# Nanobody variants against a Caudoviricetes HNH endonuclease

The nanobody covered a mixed surface on this HNH endonuclease: hydrophobic and aromatic side chains from strands and a helix, bordered by the N-terminus and by loops carrying acidic residues. All structures and effects on binding described here came from computation, not experiment.

Target sequence: MNLPEHISSKLVYEQRSERVSTPCWVWTGCTTDNGYAISSVGGEQLVHRGVYRLLVGEITEETLDHLCLIKTCVNPEHMDPCSYQENKRRGMALRETCRFGHELDGVRKRPNGATSRYCKQCQARFQREARVRKKAAA

Starting nanobody: QVQLQESGGGLVQPGGSLRLSCAASGFDVGYSIMSWVRQAPGEGREWVSSILPPRGRTYYADSVKGRFTIARDNVKNTLYLLMDSLKSDDTAVYYCARLDPELFGYSWGQGTQVTVSS

Structure prediction before any mutation:
Amino acid sequence: MNLPEHISSKLVYEQRSERVSTPCWVWTGCTTDNGYAISSVGGEQLVHRGVYRLLVGEITEETLDHLCLIKTCVNPEHMDPCSYQENKRRGMALRETCRFGHELDGVRKRPNGATSRYCKQCQARFQREARVRKKAAA
Amino acid sequence: QVQLQESGGGLVQPGGSLRLSCAASGFDVGYSIMSWVRQAPGEGREWVSSILPPRGRTYYADSVKGRFTIARDNVKNTLYLLMDSLKSDDTAVYYCARLDPELFGYSWGQGTQVTVSS
Repeated sequence: MNLPEHISSKLVYEQRSERVSTPCWVWTGCTTDNGYAISSVGGEQLVHRGVYRLLVGEITEETLDHLCLIKTCVNPEHMDPCSYQENKRRGMALRETCRFGHELDGVRKRPNGATSRYCKQCQARFQREARVRKKAAA
Repeated sequence: QVQLQESGGGLVQPGGSLRLSCAASGFDVGYSIMSWVRQAPGEGREWVSSILPPRGRTYYADSVKGRFTIARDNVKNTLYLLMDSLKSDDTAVYYCARLDPELFGYSWGQGTQVTVSS
């Protein structure tokens, strides 16, 4: 159960969001006018939906919400099926917690000079898991 | 090192039940998409079930709906497959799988054999 090469070759694994502690699967191919990844995959035209169908299962709700808020992310771990009304509500609300309910207790300065919040606990977990993966690969 | 070790397979009569376990290390199962897949002799791997973070949303193949239950225990870092009403068609090697974020795909354990025969 791997992605087709025409999809996986256009993904970059990169931390792009303060809302989640794990990196996005950032699409580098064509996008819609609204900024969503577009390519035929998994019976879908939107890549995040097609990837979800291939790696997770059928989408039974109206939408897949991007928990990371990065429109070009197609990482199914960052997707949450929900109603259109709930997706719209979440997009308008600022939350003080991460996707796992933890406090956003970290602060970092972005390259553009703005500050952002993140979850220290989730970031530490991701970094620990990444070290284990790199050690196993060496 | 990421490791997945399946256990709990065995020989069972049709209609019987088994619980498969997958002990995981090197990552937290509660933060990963985890799946069960199976492979019958002479066939390709067939997806069985998945469980998603953070809320534990579950998905099942049509062939196992209503009979199998995927679950996880985040304290023990263990994934389970509870199999009820087993049929001979369920005979296969069952693999625990984790969506590996850097591979854009799944990685697998070594598997555990389930045999359903009278």

Residues are numbered sequentially along each chain, not by an antibody scheme. Every substitution was in the binder, and each variant was compared with the baseline, the best design up to that point.

## CDR3 against the strands and helix

F104L replaced a CDR3 ring that lay against target strand residues L11, Y13 and W25. Predicted binding was greatly reduced. The variant could not be placed reliably, but leucine probably lacked the broad, flat face needed to span this patch.

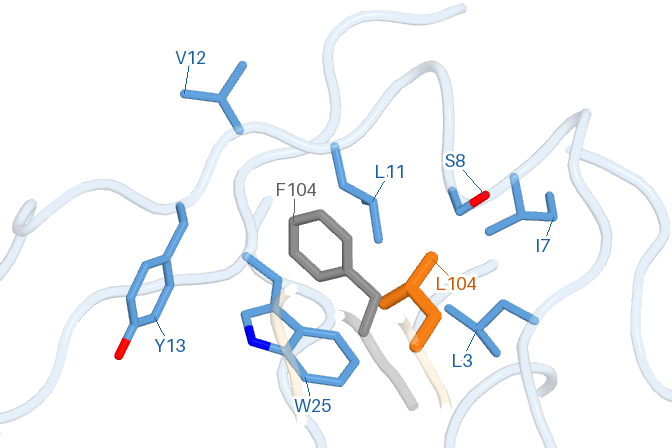
F104L overlaid on the baseline pose near target L11, Y13 and W25, with the old side chain gray, the new one orange and target residues blue. In every panel, a dashed line is a polar contact in that particular model; only those that persist from model to model count as bonds in the text.

L99Y changed a CDR3 leucine that sat among target W25, L55 and P76. The calculation strongly disfavored it. No dependable pose emerged, so crowding of this hydrophobic site by the longer, more polar tyrosine is only an inference.

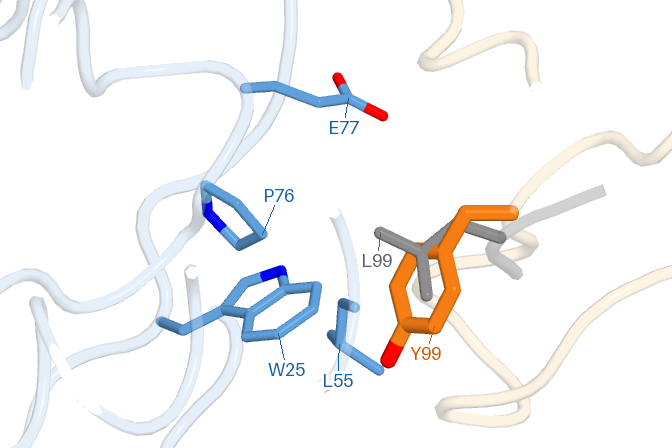
L99Y beside target W25, L55, P76 and E77.

Y106T replaced a CDR3 tyrosine that touched target M1 and L55 and hydrogen-bonded to the L55 backbone. The variant was predicted to bind far worse. Its placement was uncertain, and threonine was probably too short to reach those partners.

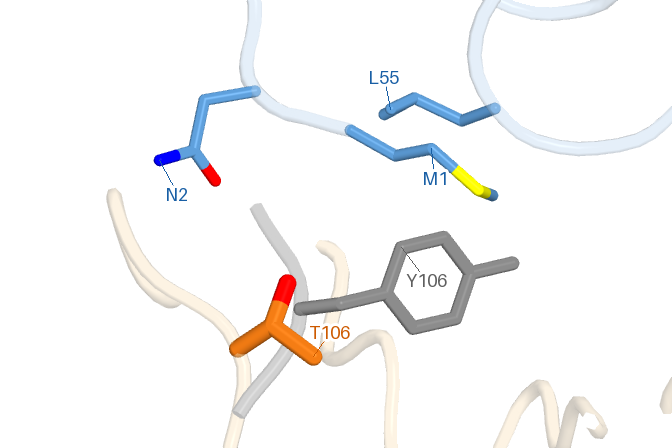
Y106T overlaid on the baseline pose near target M1, N2 and L55.

## The target's loops and N-terminus

S32L enlarged a CDR1 serine that only grazed target E77. Predicted binding was essentially unchanged, and the starting design remained the baseline. Leucine reached target T22 and E77, but losses elsewhere, including the salt bridge from binder E102 to target R133, may have offset the added contact.

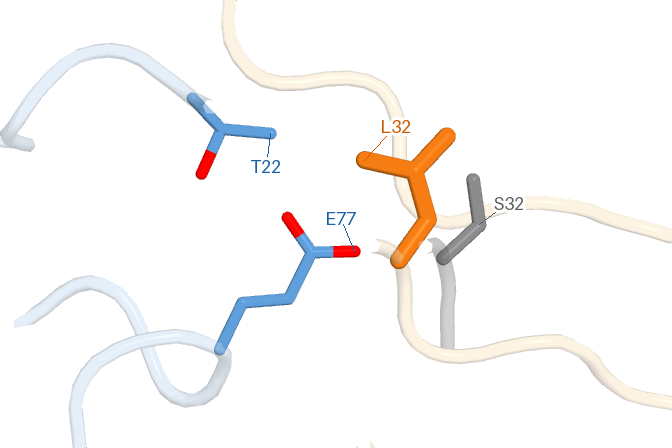
S32L with target T22 and E77.

Y106V put a small, branched hydrophobic residue in place of the tyrosine beside target M1 and L55. It underperformed in silico. The pose was unreliable, though the result suggested that hydrophobicity could not make up for lost reach.

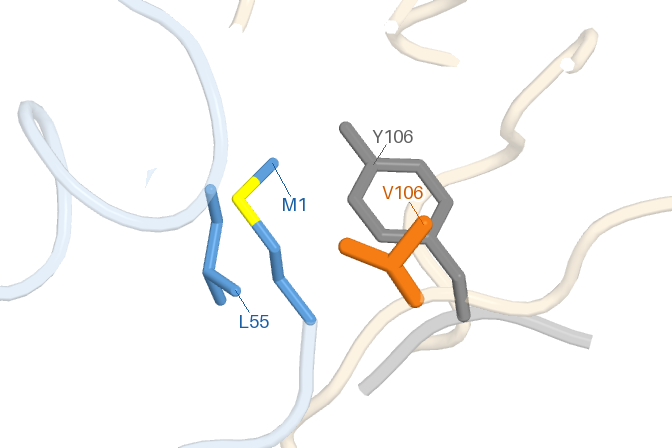
Y106V next to target M1 and L55.

Y106W exchanged the same tyrosine, with its hydrogen bond to the target backbone, for a larger aromatic residue. The substitution was computed to be roughly neutral and was not kept. Tryptophan still touched target M1 and L55, and its wider ring system may have compensated for the missing bond.

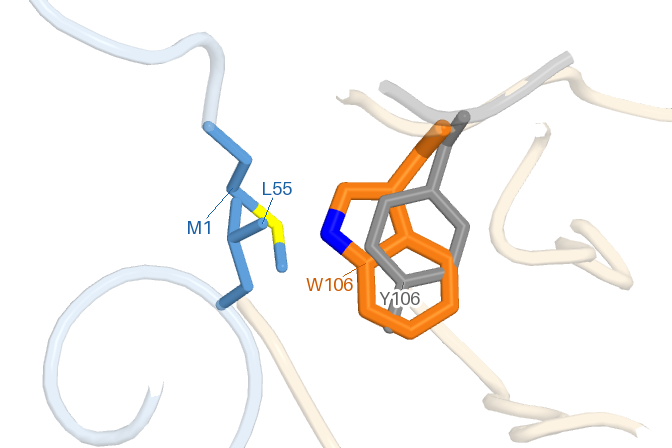
Y106W with target M1 and L55.

P101I altered a CDR3 proline that rested on target Y13 and made a backbone hydrogen bond to target W25. The variant was predicted to bind about as well as the baseline, which stayed in place. Isoleucine kept Y13 and added target T22 and P23 but lost the hydrogen bond, plausibly an even trade.

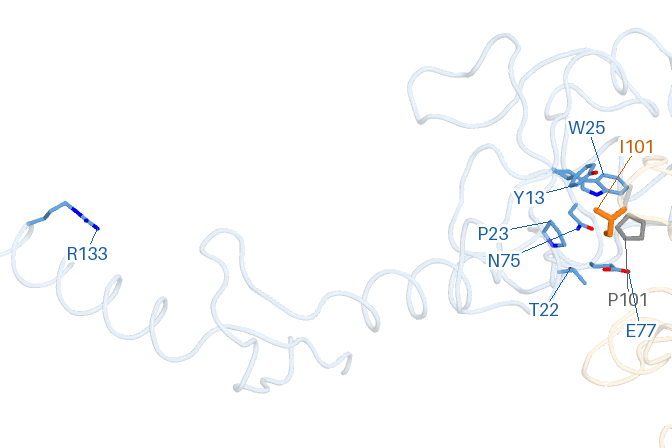
P101I among target Y13, T22, P23 and W25.

I33T and P54W came together. In CDR1, I33 had touched target P76 and E77, with a backbone hydrogen bond to E77; in CDR2, P54 had leaned on target R99 and F100. The pair outperformed the starting design in silico and became the baseline. T33 kept the backbone bond and added a hydrogen bond to E77, as suits a hydroxyl beside a carboxylate, while W54 found no stable partner. Binder S50 also gained a hydrogen bond to the target V56 backbone. The new polar contacts offered a likely explanation, but this variant did not separate the two substitutions.

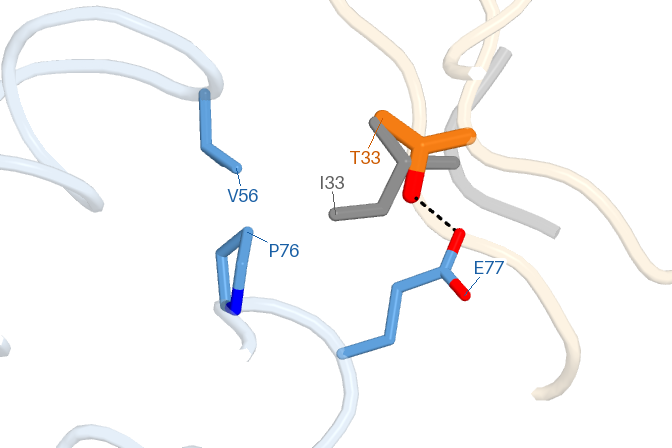
I33T near target V56, P76 and E77.

## Aromatic side chains on the helix and strands

Y106F removed only the hydroxyl from the tyrosine, which in this baseline touched target L55 and hydrogen-bonded to its backbone. The change was computed to be highly unfavorable, and no trustworthy pose was obtained. Given the earlier tolerance of tryptophan, the position seemed to need an aromatic ring with either a polar group or extra surface.

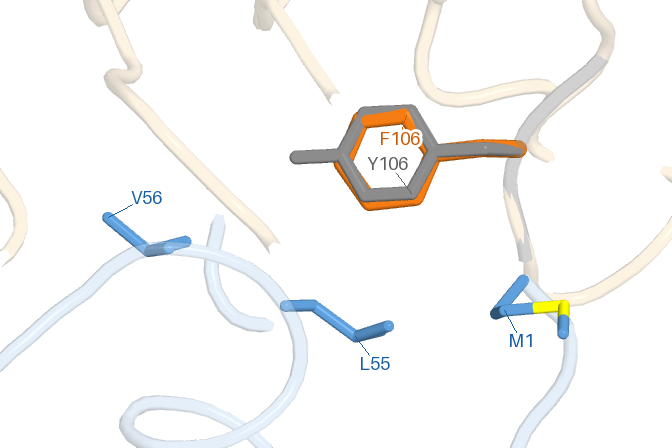
Y106F overlaid on the baseline pose near target M1, L55 and V56.

R57F and Y59F were combined in CDR2. R57 had formed a salt bridge with target E61 and touched P81; Y59 had lain against target Y52, V56 and G57, hydrogen-bonding to Y52. Predicted binding was reduced. The phenylalanines retained contact with target P81, Y52 and V56, but both polar interactions vanished, and either loss could have been responsible.

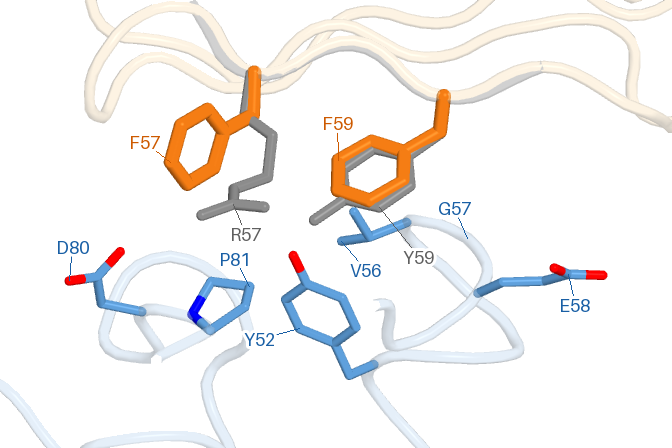
R57F and Y59F near target Y52, V56, G57 and P81, with the previous binder overlaid on the new pose.

F104Y added a hydroxyl to the ring covering target L11, V12, Y13 and W25. The calculation showed no clear preference, so phenylalanine stayed. Tyrosine gained a hydrogen bond to the target Y13 backbone and lost contact with V12, suggesting that the shared aromatic ring mattered most.

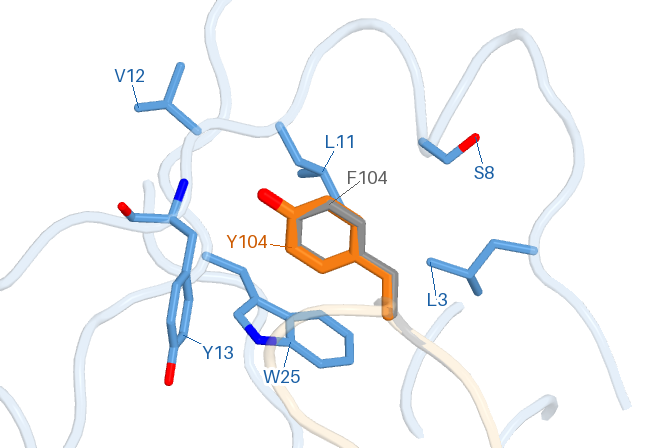
F104Y against target L11, V12, Y13 and W25, with the previous binder overlaid on the new pose.

## CDR2 beside the helix

L52T shortened a CDR2 leucine that touched target V56. The variant was predicted to bind better and was carried forward. Threonine only skimmed target Y52 and V56, so the contacts did not explain the gain.

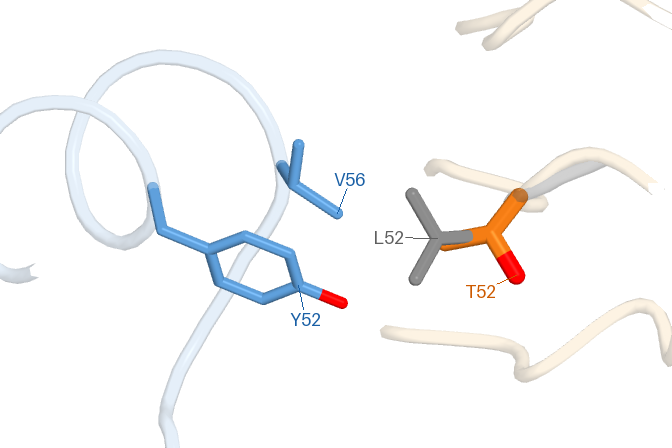
L52T near target Y52 and V56, with the previous binder overlaid on the new pose.

Y59D put a short, acidic side chain in place of the ring lying on target Y52, V56 and G57. It was disfavored by the calculation. Aspartate hydrogen-bonded to the target E58 backbone but gave up the ring's packing and its bond to Y52, probably a poor exchange on this largely nonpolar patch.

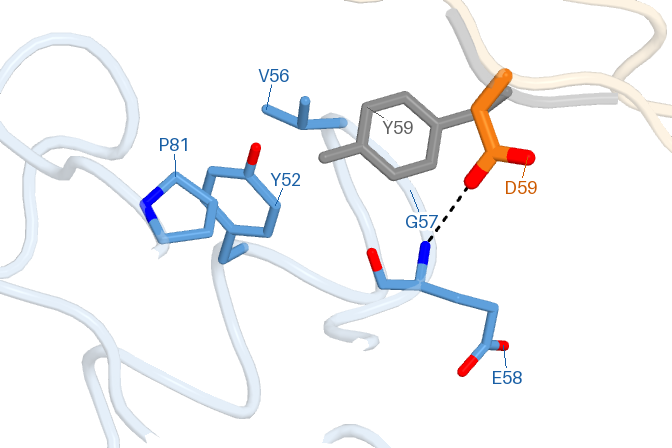
Y59D with target Y52, V56, G57 and E58.

## The W25 patch and the wider interface

P101L replaced the proline that contacted target Y13 and bonded through its backbone to target W25. Predicted binding was improved, making this variant the baseline. Leucine preserved both interactions and added packing against target T22, W25 and E77. Unlike isoleucine, it branches farther from the backbone, which may have let it fill the space without disturbing the hydrogen bond.

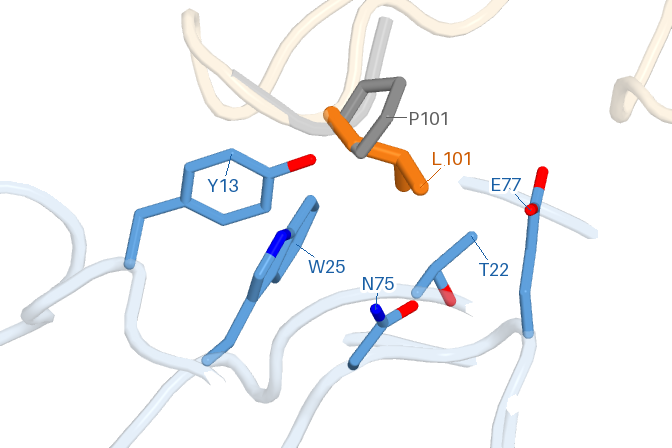
P101L among target Y13, T22, W25 and E77.

W54P restored the original proline where tryptophan merely brushed target S21. Predicted binding was about unchanged, and W54 was retained. Proline regained contact with target R99 and F100 to no evident benefit. This pointed to I33T as the useful half of the earlier pair, although the background had since changed.

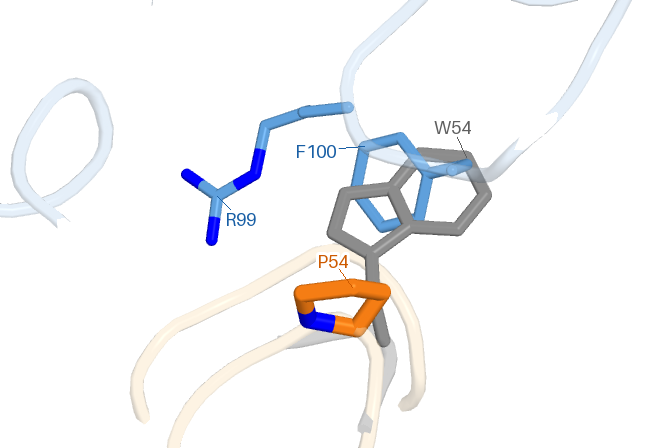
W54P beside target R99 and F100, with the previous binder overlaid on the new pose.

R57M and L101N together replaced the arginine paired with target E61 and the leucine nestled among target Y13, T22, W25 and E77. The variant underperformed in silico. Methionine still touched target P81 but could not form the salt bridge. Asparagine kept the Y13 contact and backbone bond, trading its other packing for hydrogen bonds to target W25, N75 and E77. The lost charge pair, the cost of burying an amide, or both may have accounted for the result.

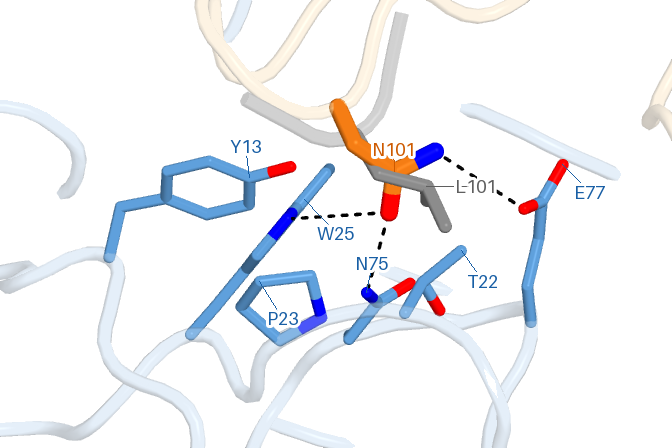
L101N near target Y13, W25, N75 and E77, with the previous binder overlaid on the new pose.

Y106I placed an aliphatic side chain where tyrosine met target M1 and L55 and bonded to the L55 backbone. It was predicted to bind much worse, and its position on the target was uncertain. As with threonine and valine, a branched side chain apparently could not stand in for the ring and its hydroxyl.

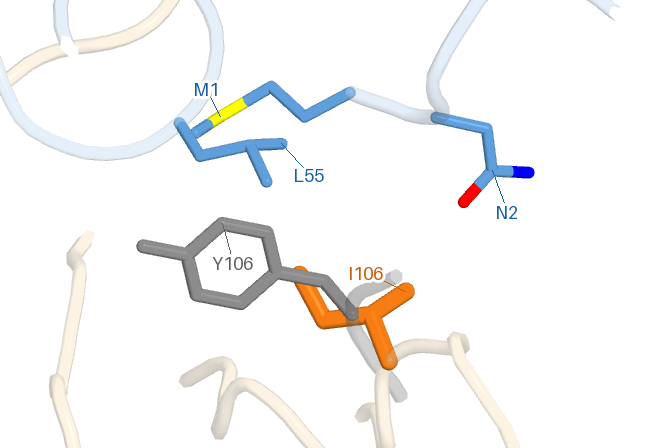
Y106I overlaid on the baseline pose near target M1, N2 and L55.

## The whole interface

The best design carried I33T, L52T, P54W and P101L. It was predicted to bind far better than the starting nanobody, and its interface was modelled with confidence.

Final nanobody: QVQLQESGGGLVQPGGSLRLSCAASGFDVGYSTMSWVRQAPGEGREWVSSITPWRGRTYYADSVKGRFTIARDNVKNTLYLLMDSLKSDDTAVYYCARLDLELFGYSWGQGTQVTVSS

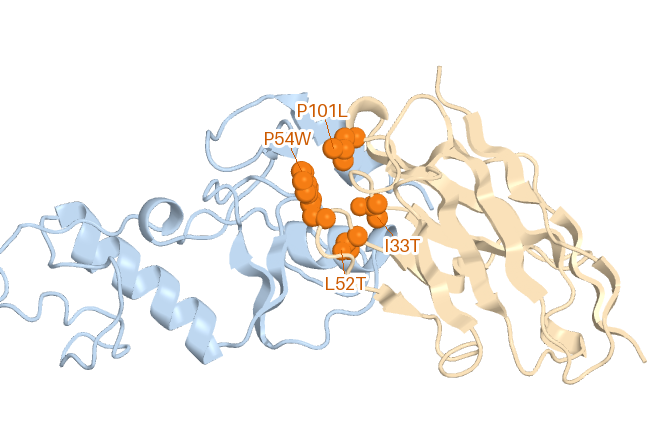
The final complex, with the target pale blue, the binder pale orange and the side chains that differ from the start shown as orange spheres.

The predictions favored a hydrophobic CDR3 core: phenylalanine or tyrosine at binder position 104 over target L11, Y13 and W25, leucines at binder positions 99 and 101 around target W25, and tyrosine or tryptophan at binder position 106 against target M1 and L55. Around that core, they favored designs pairing binder T33 with target E77, binder R57 with target E61, and binder Y59 with target Y52, although the evidence for T33 and R57 came from paired substitutions. Threonine was preferred to leucine at binder position 52, while position 54 accepted proline or tryptophan.

In the binder, the calculations argued against leucine at 104, tyrosine at 99, aspartate at 59, phenylalanine or small branched residues at 106, and removing the polar groups of 57 and 59 together.